The target was COX assembly mitochondrial protein from Pterygota, the winged insects, possibly represented by a single domain. Its site combined helical surfaces, bearing both hydrophobic and charged side chains, with neighbouring loops. The binder was an antibody Fv.

Target sequence: MHTDLSSHLHTPACNKLIEELQACHENNAFAKFVGVCNSIDDKVVKCLKGERIARSAANRAKARERQAKYKEKLLQQESN

Starting design: VH: EVQLVESGGGLIQPGGSLRLSCAASGLTVSSNFMHWVRQAPGKGLEWVSVLTIFGRTSYADSVKGRFTISRNNSKNTLYLQMNSLRAEDTAIYYCARRYIFGFDSWGQGTLVTVSS VL: DIQMTQSPSSVSASVGDRVTITCRASQGIGFHLAWYQQKPGKAPQLLIYAKDLLQSGVPPRFSGSGSGTDFTLTITSLQPEDFASYYCQQNLNIPAVTFGGGTKVEIK

This is the structural model for those sequences.
């Protein structure tokens, strides 16, 4: 049964780190010490920011491609 | 799509009991950190309880000893058993899932009114 | 428990305005700060997590900043759909998360 849709939001690499994060949070859920999970928390934040940067770069690349196709279309209309 | 649907709210006298349910789809209750959060009319959000993936529980001081969080994994449902209810327990009760660093899924809430 | 002090409690603003909401934790929470938006009669919705990461579907006019104990939510061009209540939340640990008192953003 496929009842958890959250793994579809992220890359396999980030999902692996998220699993490690959840394990750390579970094992230390009631710890009163700040920073027990800092290392994995930081890795997950870094991975999520990387996904965001990659998505933004892909969106800009698609926008440039659409502009190039539009300019090409305009030049064809002028030569006809 | 993740959906959380609360039920079981209603009007109850002080000292009474209610059990709230939160039916989940798009997530597995036993694989997630599940929370109850309440909001008194016209007031802010107050954390009530958590049930962890391994079944550990914690409660706000205002409800300790009176409320019990639990789940039924075969029904994919979270519960809040509320005993010895007081007027100050009057609120909309939300179930929520913590994913990574935030409560990213919330139900629409169920109203509990404790009044004579 | 970690107390969250949120200010202002309300703000009146016009469409297009810049709105700034602040939140202070009673002790250091690192980046473990989330912001929620709640429209009247609706459940809260996650807006920002890890102090400055936008939840999926949140428009870029929303931004978060801060560190340690002092955090800020900024809306850079207020839209009609942004009139709502906003809550910060510390979530350093799994239990005992706490919310700020809320900020109601109202039409001027």
């Amino acid at each position: 049964m496929h009842t958890d849709l959250s793994s579809h939001l992220h890359t396999p690499a980030c999902n692996k780190l998220i699993e490690e994060l959840q394990a750390c949070h579970e094992n230390n859920a009631f710890a009163k010490f700040v920073g027990v999970c800092n290392s994995i928390d930081d890795k997950v934040v870094k991975c999520l920011k990387g996904e965001r940067i990659a998505r933004s770069a892909a969106n800009r690349a698609k926008a440039r491609e659409r502009q190039a196709k539009y300019k090409e279309k305009l030049l064809q209309q002028e030569s006809n | 799509e993740v959906q959380l649907v609360e039920s079981g709210g209603g009007l109850i006298q002080p000292g009474g009991s209610l059990r709230l349910s939160c039916a989940a789809s798009g997530l597995t209750v036993s694989s997630n950190f599940m929370h109850w959060v309440r909001q008194a009319p016209g007031k802010g959000l107050e954390w009530v309880s958590v049930l962890t993936i391994f079944g550990r529980t914690s409660y706000a001081d205002s409800v300790k000893g009176r409320f019990t969080i639990s789940r039924n994994n075969s029904k994919n449902t979270l519960y809040l058993q509320m005993n010895s209810l007081r007027a100050e327990d009057t609120a909309i009760y939300y179930c929520a899932r913590r994913y990574i660093f935030g409560f990213d899924s919330w139900g629409q809430g169920t109203l509990v009114t404790v009044s004579s | 428990d970690i107390q969250m002090t949120q200010s202002p409690s309300s703000v009146s603003a016009s469409v297009g305005d810049r709105v700034t909401i602040t939140c202070r934790a009673s002790q250091g929470i690192g980046f473990h700060l989330a912001w929620y938006q709640q429209k009247p009669g609706k459940a809260p919705q996650l807006l920002i997590y890890a102090k400055d990461l936008l939840q999926s579907g949140v428009p870029p006019r929303f931004s978060g900043s801060g560190s340690g104990t002092d955090f800020t939510l900024t809306i850079t061009s207020l839209q009609p759909e942004d009139f709502a209540s906003y809550y910060c939340q510390q979530n350093l640990n799994i239990p005992a998360v706490t919310f700020g008192g809320g900020t109601k953003v109202e039409i001027k």

The structures and binding effects described here were all computed, not measured. Binder residues are marked HC (heavy chain) or LC (light chain), and unmarked residues belong to the target. Numbering runs sequentially along each chain, without an antibody scheme.

## Step 1: HC 101 and LC 93

HC Phe101 to Leu was paired with LC Asn93 to Ser. The phenylalanine had packed against Leu21, Asp41, Val44 and Val45, while the asparagine grazed Ala29 and Ala31. Interaction with the target was predicted to be strongly disfavoured. No reliable pose emerged. Leucine may have been too small for this largely hydrophobic patch.

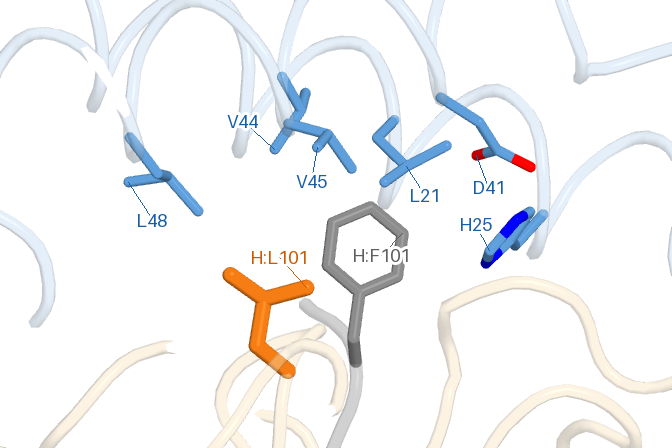
HC Phe101 to Leu near Leu21, Asp41, Val44 and Val45, with the old side chain gray, the new one orange and target residues blue. The close-ups each come from a single predicted structure, whose polar contacts are dashed; the text counts only contacts that most of the models share.

## Step 2: HC 101 and LC 95

HC Phe101 to Arg replaced the same ring, and LC Pro95 to Gly removed a side chain resting on Ala29 and Phe30. Versus the best design so far, this variant was probably the weaker binder. It docked differently: the arginine touched Ser7 and hydrogen-bonded to the Leu5 backbone, while the glycine backbone bonded to Glu26. A charged group presumably suited the hydrophobic patch poorly.

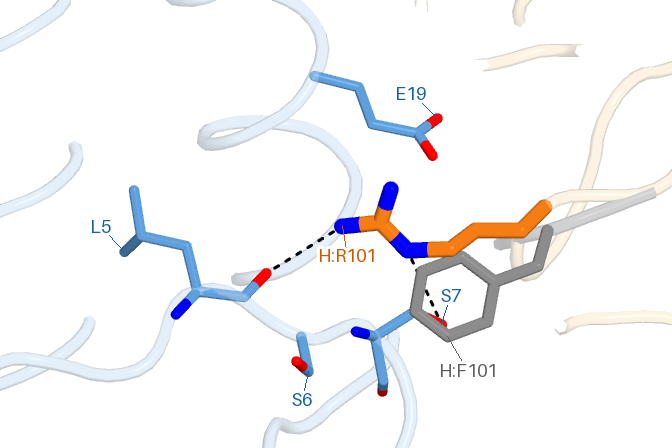
HC Phe101 to Arg, with the designs superimposed, near Leu5, Ser6, Ser7 and Glu19.

## Step 3: HC 28 and HC 101

HC Thr28 to Gln changed a residue that brushed Asp4, and HC Phe101 to Ile again replaced the ring beside Leu21. Predicted binding deteriorated sharply, and the complex could not be placed with confidence. Together with step 1, this suggested that hydrophobicity alone could not substitute for a broad, flat ring.

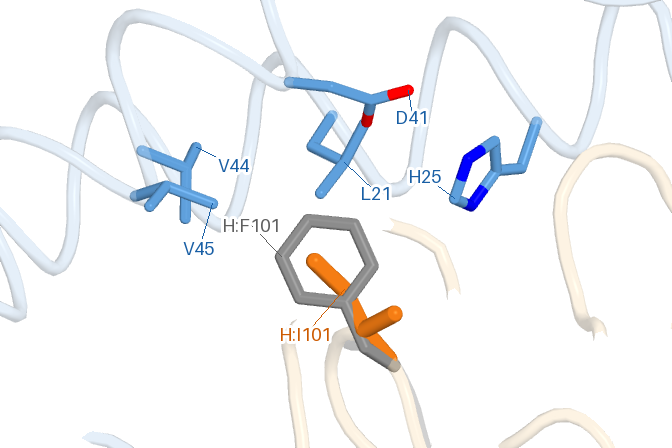
HC Phe101 to Ile near Leu21, His25, Asp41, Val44 and Val45.

## Step 4: HC 100 and LC 94

HC Ile100 to Arg accompanied LC Ile94 to Leu. The first isoleucine had lain against Ile18, the second against His25 and Ala29. The pair was predicted to leave the antibody a much poorer binder, with no dependable pose. Charge beside Ile18 was a plausible cause, although altered branching at LC 94 could also have mattered.

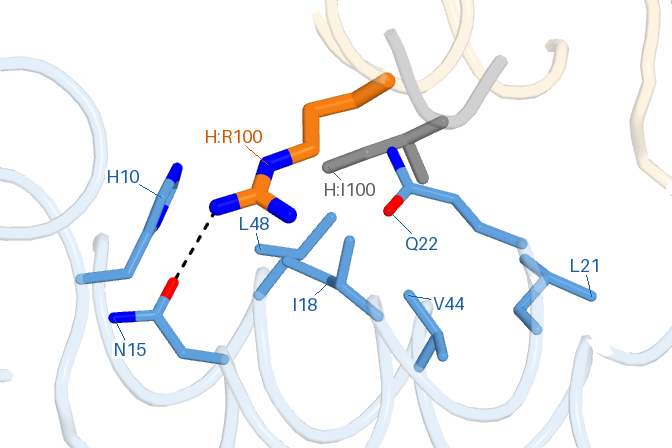
HC Ile100 to Arg near Ile18, Leu21 and Gln22.

## Step 5: LC 30 and LC 92

LC Gly30 to Tyr added a side chain where there had been no persistent contact, and LC Leu92 to Ala shortened one that packed on Val34. Binding was expected to increase, and this became the best design so far.

The tyrosine lay against Asn38 and Asp42 and hydrogen-bonded to the latter, while the alanine only skimmed Val34. LC Ile94 gained a backbone hydrogen bond with Phe30, which HC Thr52 no longer packed against. Tyrosine's ring and hydroxyl plausibly suited the polar surface, but neither mutation was tested alone.

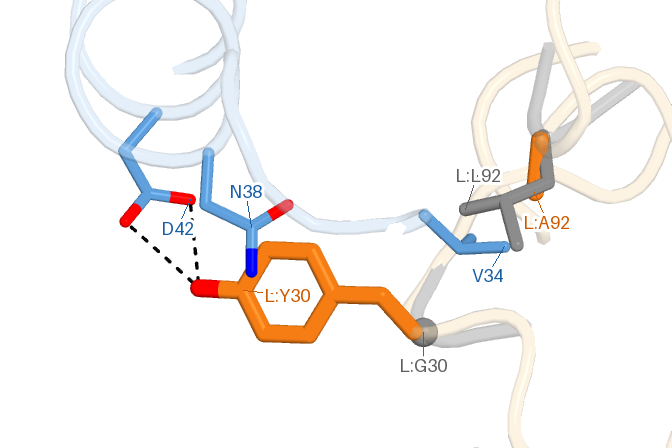
LC Gly30 to Tyr and LC Leu92 to Ala near Val34, Asn38 and Asp42.

## Step 6: HC 54 and LC 30

HC Phe54 to Gly removed a ring lying on Glu26, and LC Tyr30 to Gly removed the one at Asn38 and Asp42. According to the model, binding was essentially unaffected, and the variant was not kept. HC 54 retained its backbone hydrogen bond to Glu26, while LC 30 lost its contacts. Either both rings were dispensable or their effects cancelled.

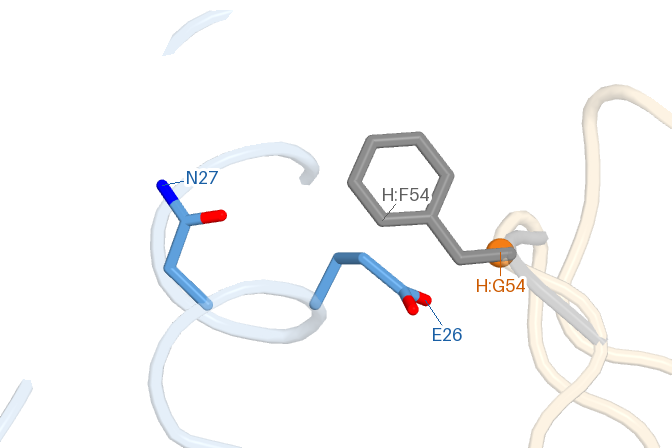
HC Phe54 to Gly near Glu26 and Asn27.

## Step 7: HC 99 and LC 54

HC Tyr99 to Met replaced a ring packed on Ser6 and His10. It came with LC Leu54 to Ile, at a residue whose backbone bonded to Arg52. The predicted interaction was heavily disfavoured, and no trustworthy pose was found. Since isoleucine could offer the same backbone bond, loss of the tyrosine seemed the likelier cause.

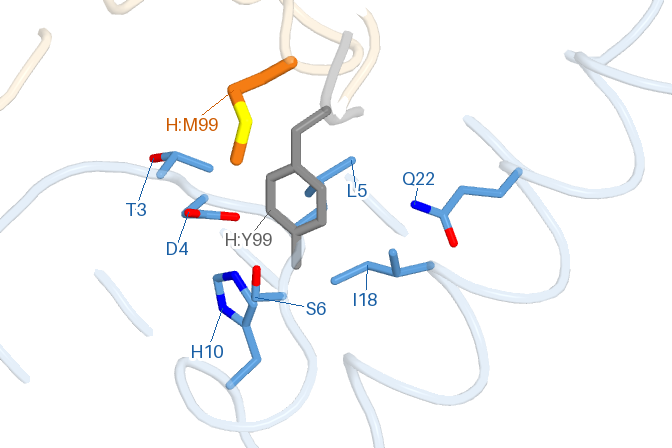
HC Tyr99 to Met near Ser6, His10 and Ile18.

## Step 8: HC 99 and LC 30

HC Tyr99 to Ser and LC Tyr30 to Lys exchanged the rings facing Ser6 and His10, and Asn38 and Asp42, respectively. Versus the best design so far, this was probably a far weaker binder. Its placement was uncertain. LC 30 had lost its ring without net cost in step 6, so suspicion again fell on HC 99, where serine offered a hydroxyl but little packing surface.

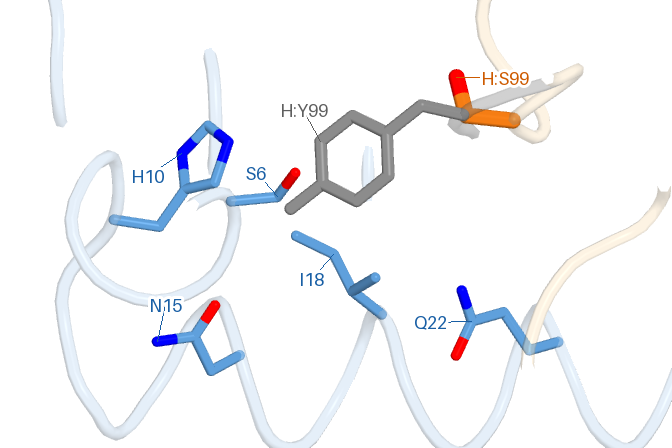
HC Tyr99 to Ser, with the designs superimposed, near Ser6, His10 and Ile18.

## Step 9: HC 54 and HC 98

HC Phe54 to Leu altered the residue on Glu26, and HC Arg98 to Leu altered one with only a glancing contact at His25. Modelled binding deteriorated greatly. HC Leu54 preserved the Glu26 contacts, but HC Leu98 made no lasting contact and the pose shifted. LC Leu53 lost its packing on Arg52, and LC Ile94 lost Ala29 and Phe30. The arginine may have supported its loop's shape.

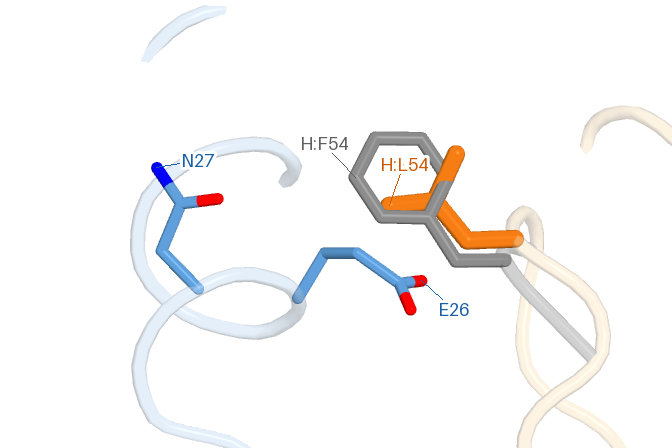
HC Phe54 to Leu near Glu26 and Asn27.

## Step 10: HC 33 and LC 95

HC Phe33 to Trp enlarged a ring on His25 and Glu26, while LC Pro95 to Ser changed the residue on Ala29 and Phe30. The pair was predicted to leave binding about unchanged and was not retained.

Tryptophan added packing on Gln22 and a hydrogen bond to Glu26. Serine kept proline's contacts and bonded to the Ala29 backbone, and LC Ala92 packed on Val34. These gains may have been offset by losing the salt bridge from HC Arg56 to Glu26 and the bond from LC Ile94 to Phe30.

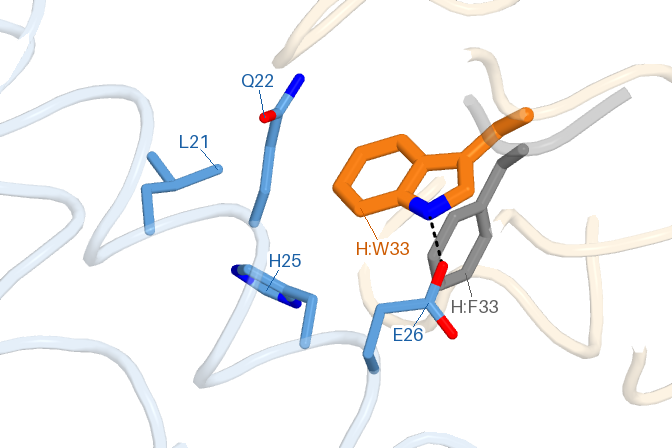
HC Phe33 to Trp near Gln22, His25 and Glu26.

## Step 11: LC 52 and LC 94

LC Asp52 to Arg reversed a charge at the edge of Lys49. LC Ile94 to Val trimmed a residue that packed on His25 and Ala29 and bonded to Phe30. Binding was expected to fall far below that of the best design so far. The new arginine sat close to Lys49, probably repelling it. Valine retained only His25, and HC Arg56 lost its salt bridge to Glu26.

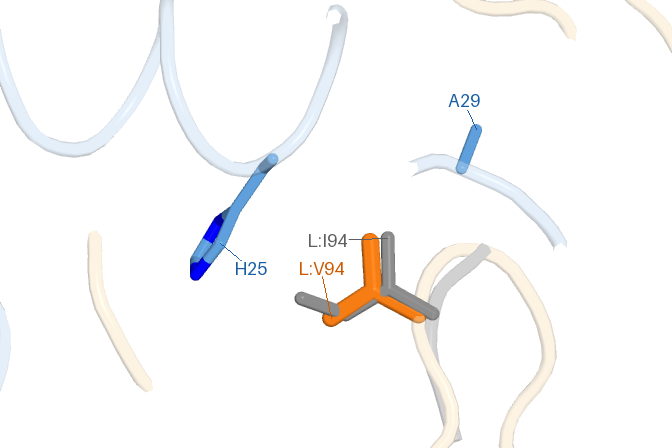
LC Ile94 to Val near His25 and Ala29.

## Step 12: HC 101 and LC 30

HC Phe101 to Gln replaced the ring on Leu21, Asp41, Val44 and Val45, and LC Tyr30 to Trp enlarged the one on Asn38 and Asp42. According to the model, binding decreased steeply, with no convincing pose. A polar amide probably matched the hydrophobic patch badly, though the tryptophan's share was unknown.

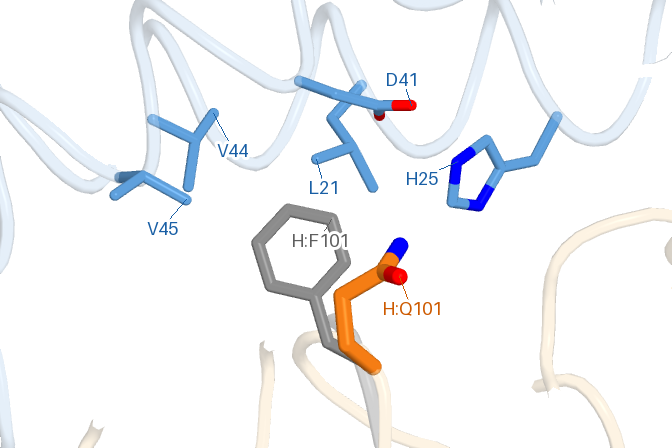
HC Phe101 to Gln, with the designs superimposed, near Leu21, Asp41, Val44 and Val45.

## Step 13: LC 54 and LC 95

LC Leu54 to Ile, at the backbone contact with Arg52, was combined with LC Pro95 to Ile, facing Ala29 and Phe30. The predicted interaction was virtually unaffected, and neither mutation was carried forward. Both isoleucines reproduced the old contacts, although HC Ser58 and LC Ile94 lost theirs with Phe30. This tolerance strengthened the case against the methionine in step 7.

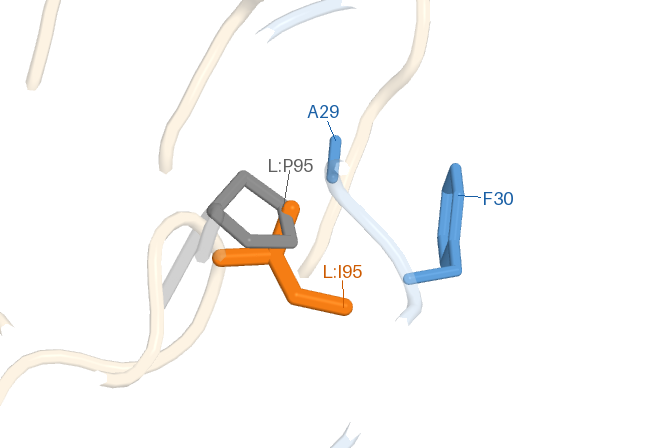
LC Pro95 to Ile near Ala29 and Phe30.

## Step 14: HC 27 and HC 54

HC Leu27 to Asn changed a residue lightly touching Thr3, and HC Phe54 to Lys changed the one packed and backbone-bonded to Glu26. This variant was probably the stronger binder and became the best design so far. Both residues kept the same contacts, which therefore did not explain the gain. Lysine might have complemented the charge of Glu26, but no salt bridge between them appeared.

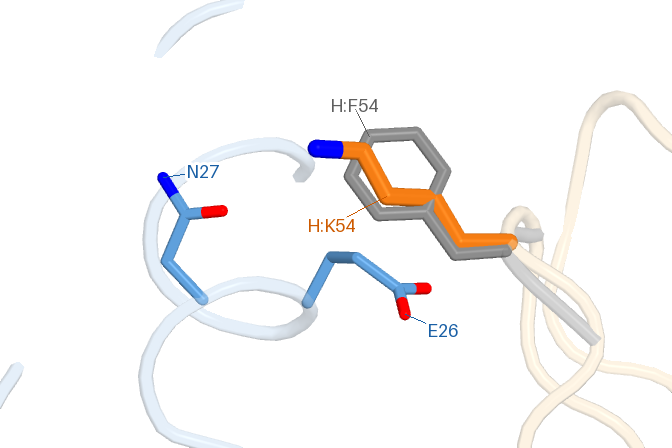
HC Phe54 to Lys near Glu26 and Asn27.

## Step 15: HC 33 and LC 53

HC Phe33 to Leu shrank the side chain on His25 and Glu26, while LC Leu53 to Tyr enlarged the one on Lys49 and Arg52. Predicted binding deteriorated.

The tyrosine added packing on Leu48 and hydrogen bonds to the Leu48 and Lys49 backbones, and HC Asn32 bonded to Asp4. However, HC Leu33 only grazed Glu26, HC Arg56 lost its bonds to Glu26, and LC Tyr49 lost its bond to Arg52. The losses apparently outweighed the gains.

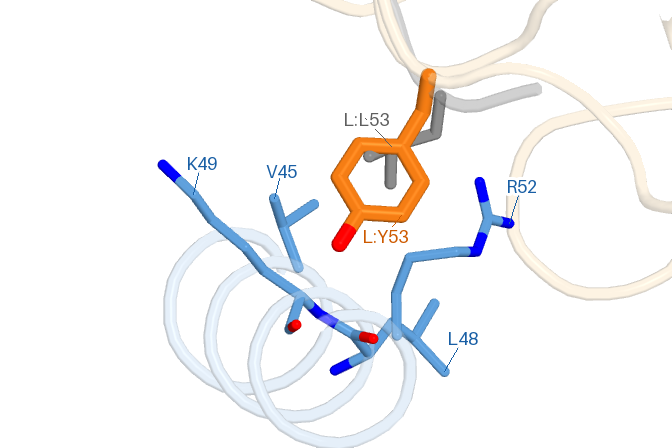
LC Leu53 to Tyr near Leu48, Lys49 and Arg52.

## The resulting design

The best design overall came from step 14 and carried HC Leu27 to Asn, HC Phe54 to Lys, LC Gly30 to Tyr and LC Leu92 to Ala. It was predicted to bind far better than the starting design, with moderate confidence in its interface.

Final design: VH: EVQLVESGGGLIQPGGSLRLSCAASGNTVSSNFMHWVRQAPGKGLEWVSVLTIKGRTSYADSVKGRFTISRNNSKNTLYLQMNSLRAEDTAIYYCARRYIFGFDSWGQGTLVTVSS VL: DIQMTQSPSSVSASVGDRVTITCRASQGIYFHLAWYQQKPGKAPQLLIYAKDLLQSGVPPRFSGSGSGTDFTLTITSLQPEDFASYYCQQNANIPAVTFGGGTKVEIK

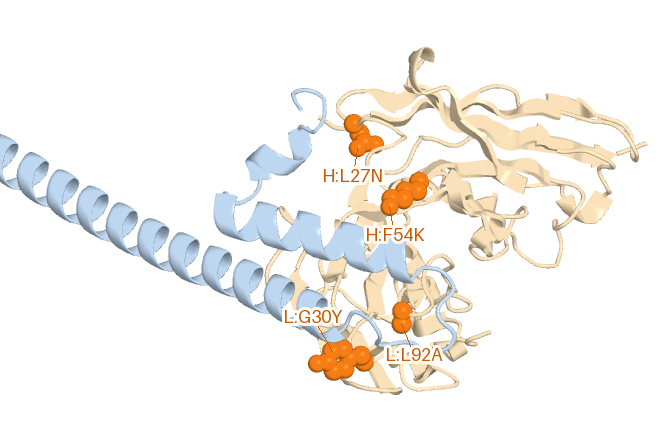
The final complex, with the target pale blue, the binder pale orange and side chains differing from the start as orange spheres.

Although mutations always came in pairs, the predictions consistently favoured an aromatic core: HC Phe101 against Leu21, Val44 and Val45, and HC Tyr99 against Ser6 and His10. They also supported isoleucines at HC 100, beside Ile18, and LC 94, beside His25 and Ala29. Around Glu26, they favoured a ring at HC 33 and hydrogen bonding from the loop spanning HC 52 to 56, with lysine accepted at HC 54.

LC Tyr30 complemented Asp42 without appearing essential, and LC 54 and LC 95 tolerated some variation. The predictions argued against replacing the core rings with aliphatic, polar or charged residues, placing positive charge beside Ile18 or Lys49, and removing HC Arg98 merely because it made little contact.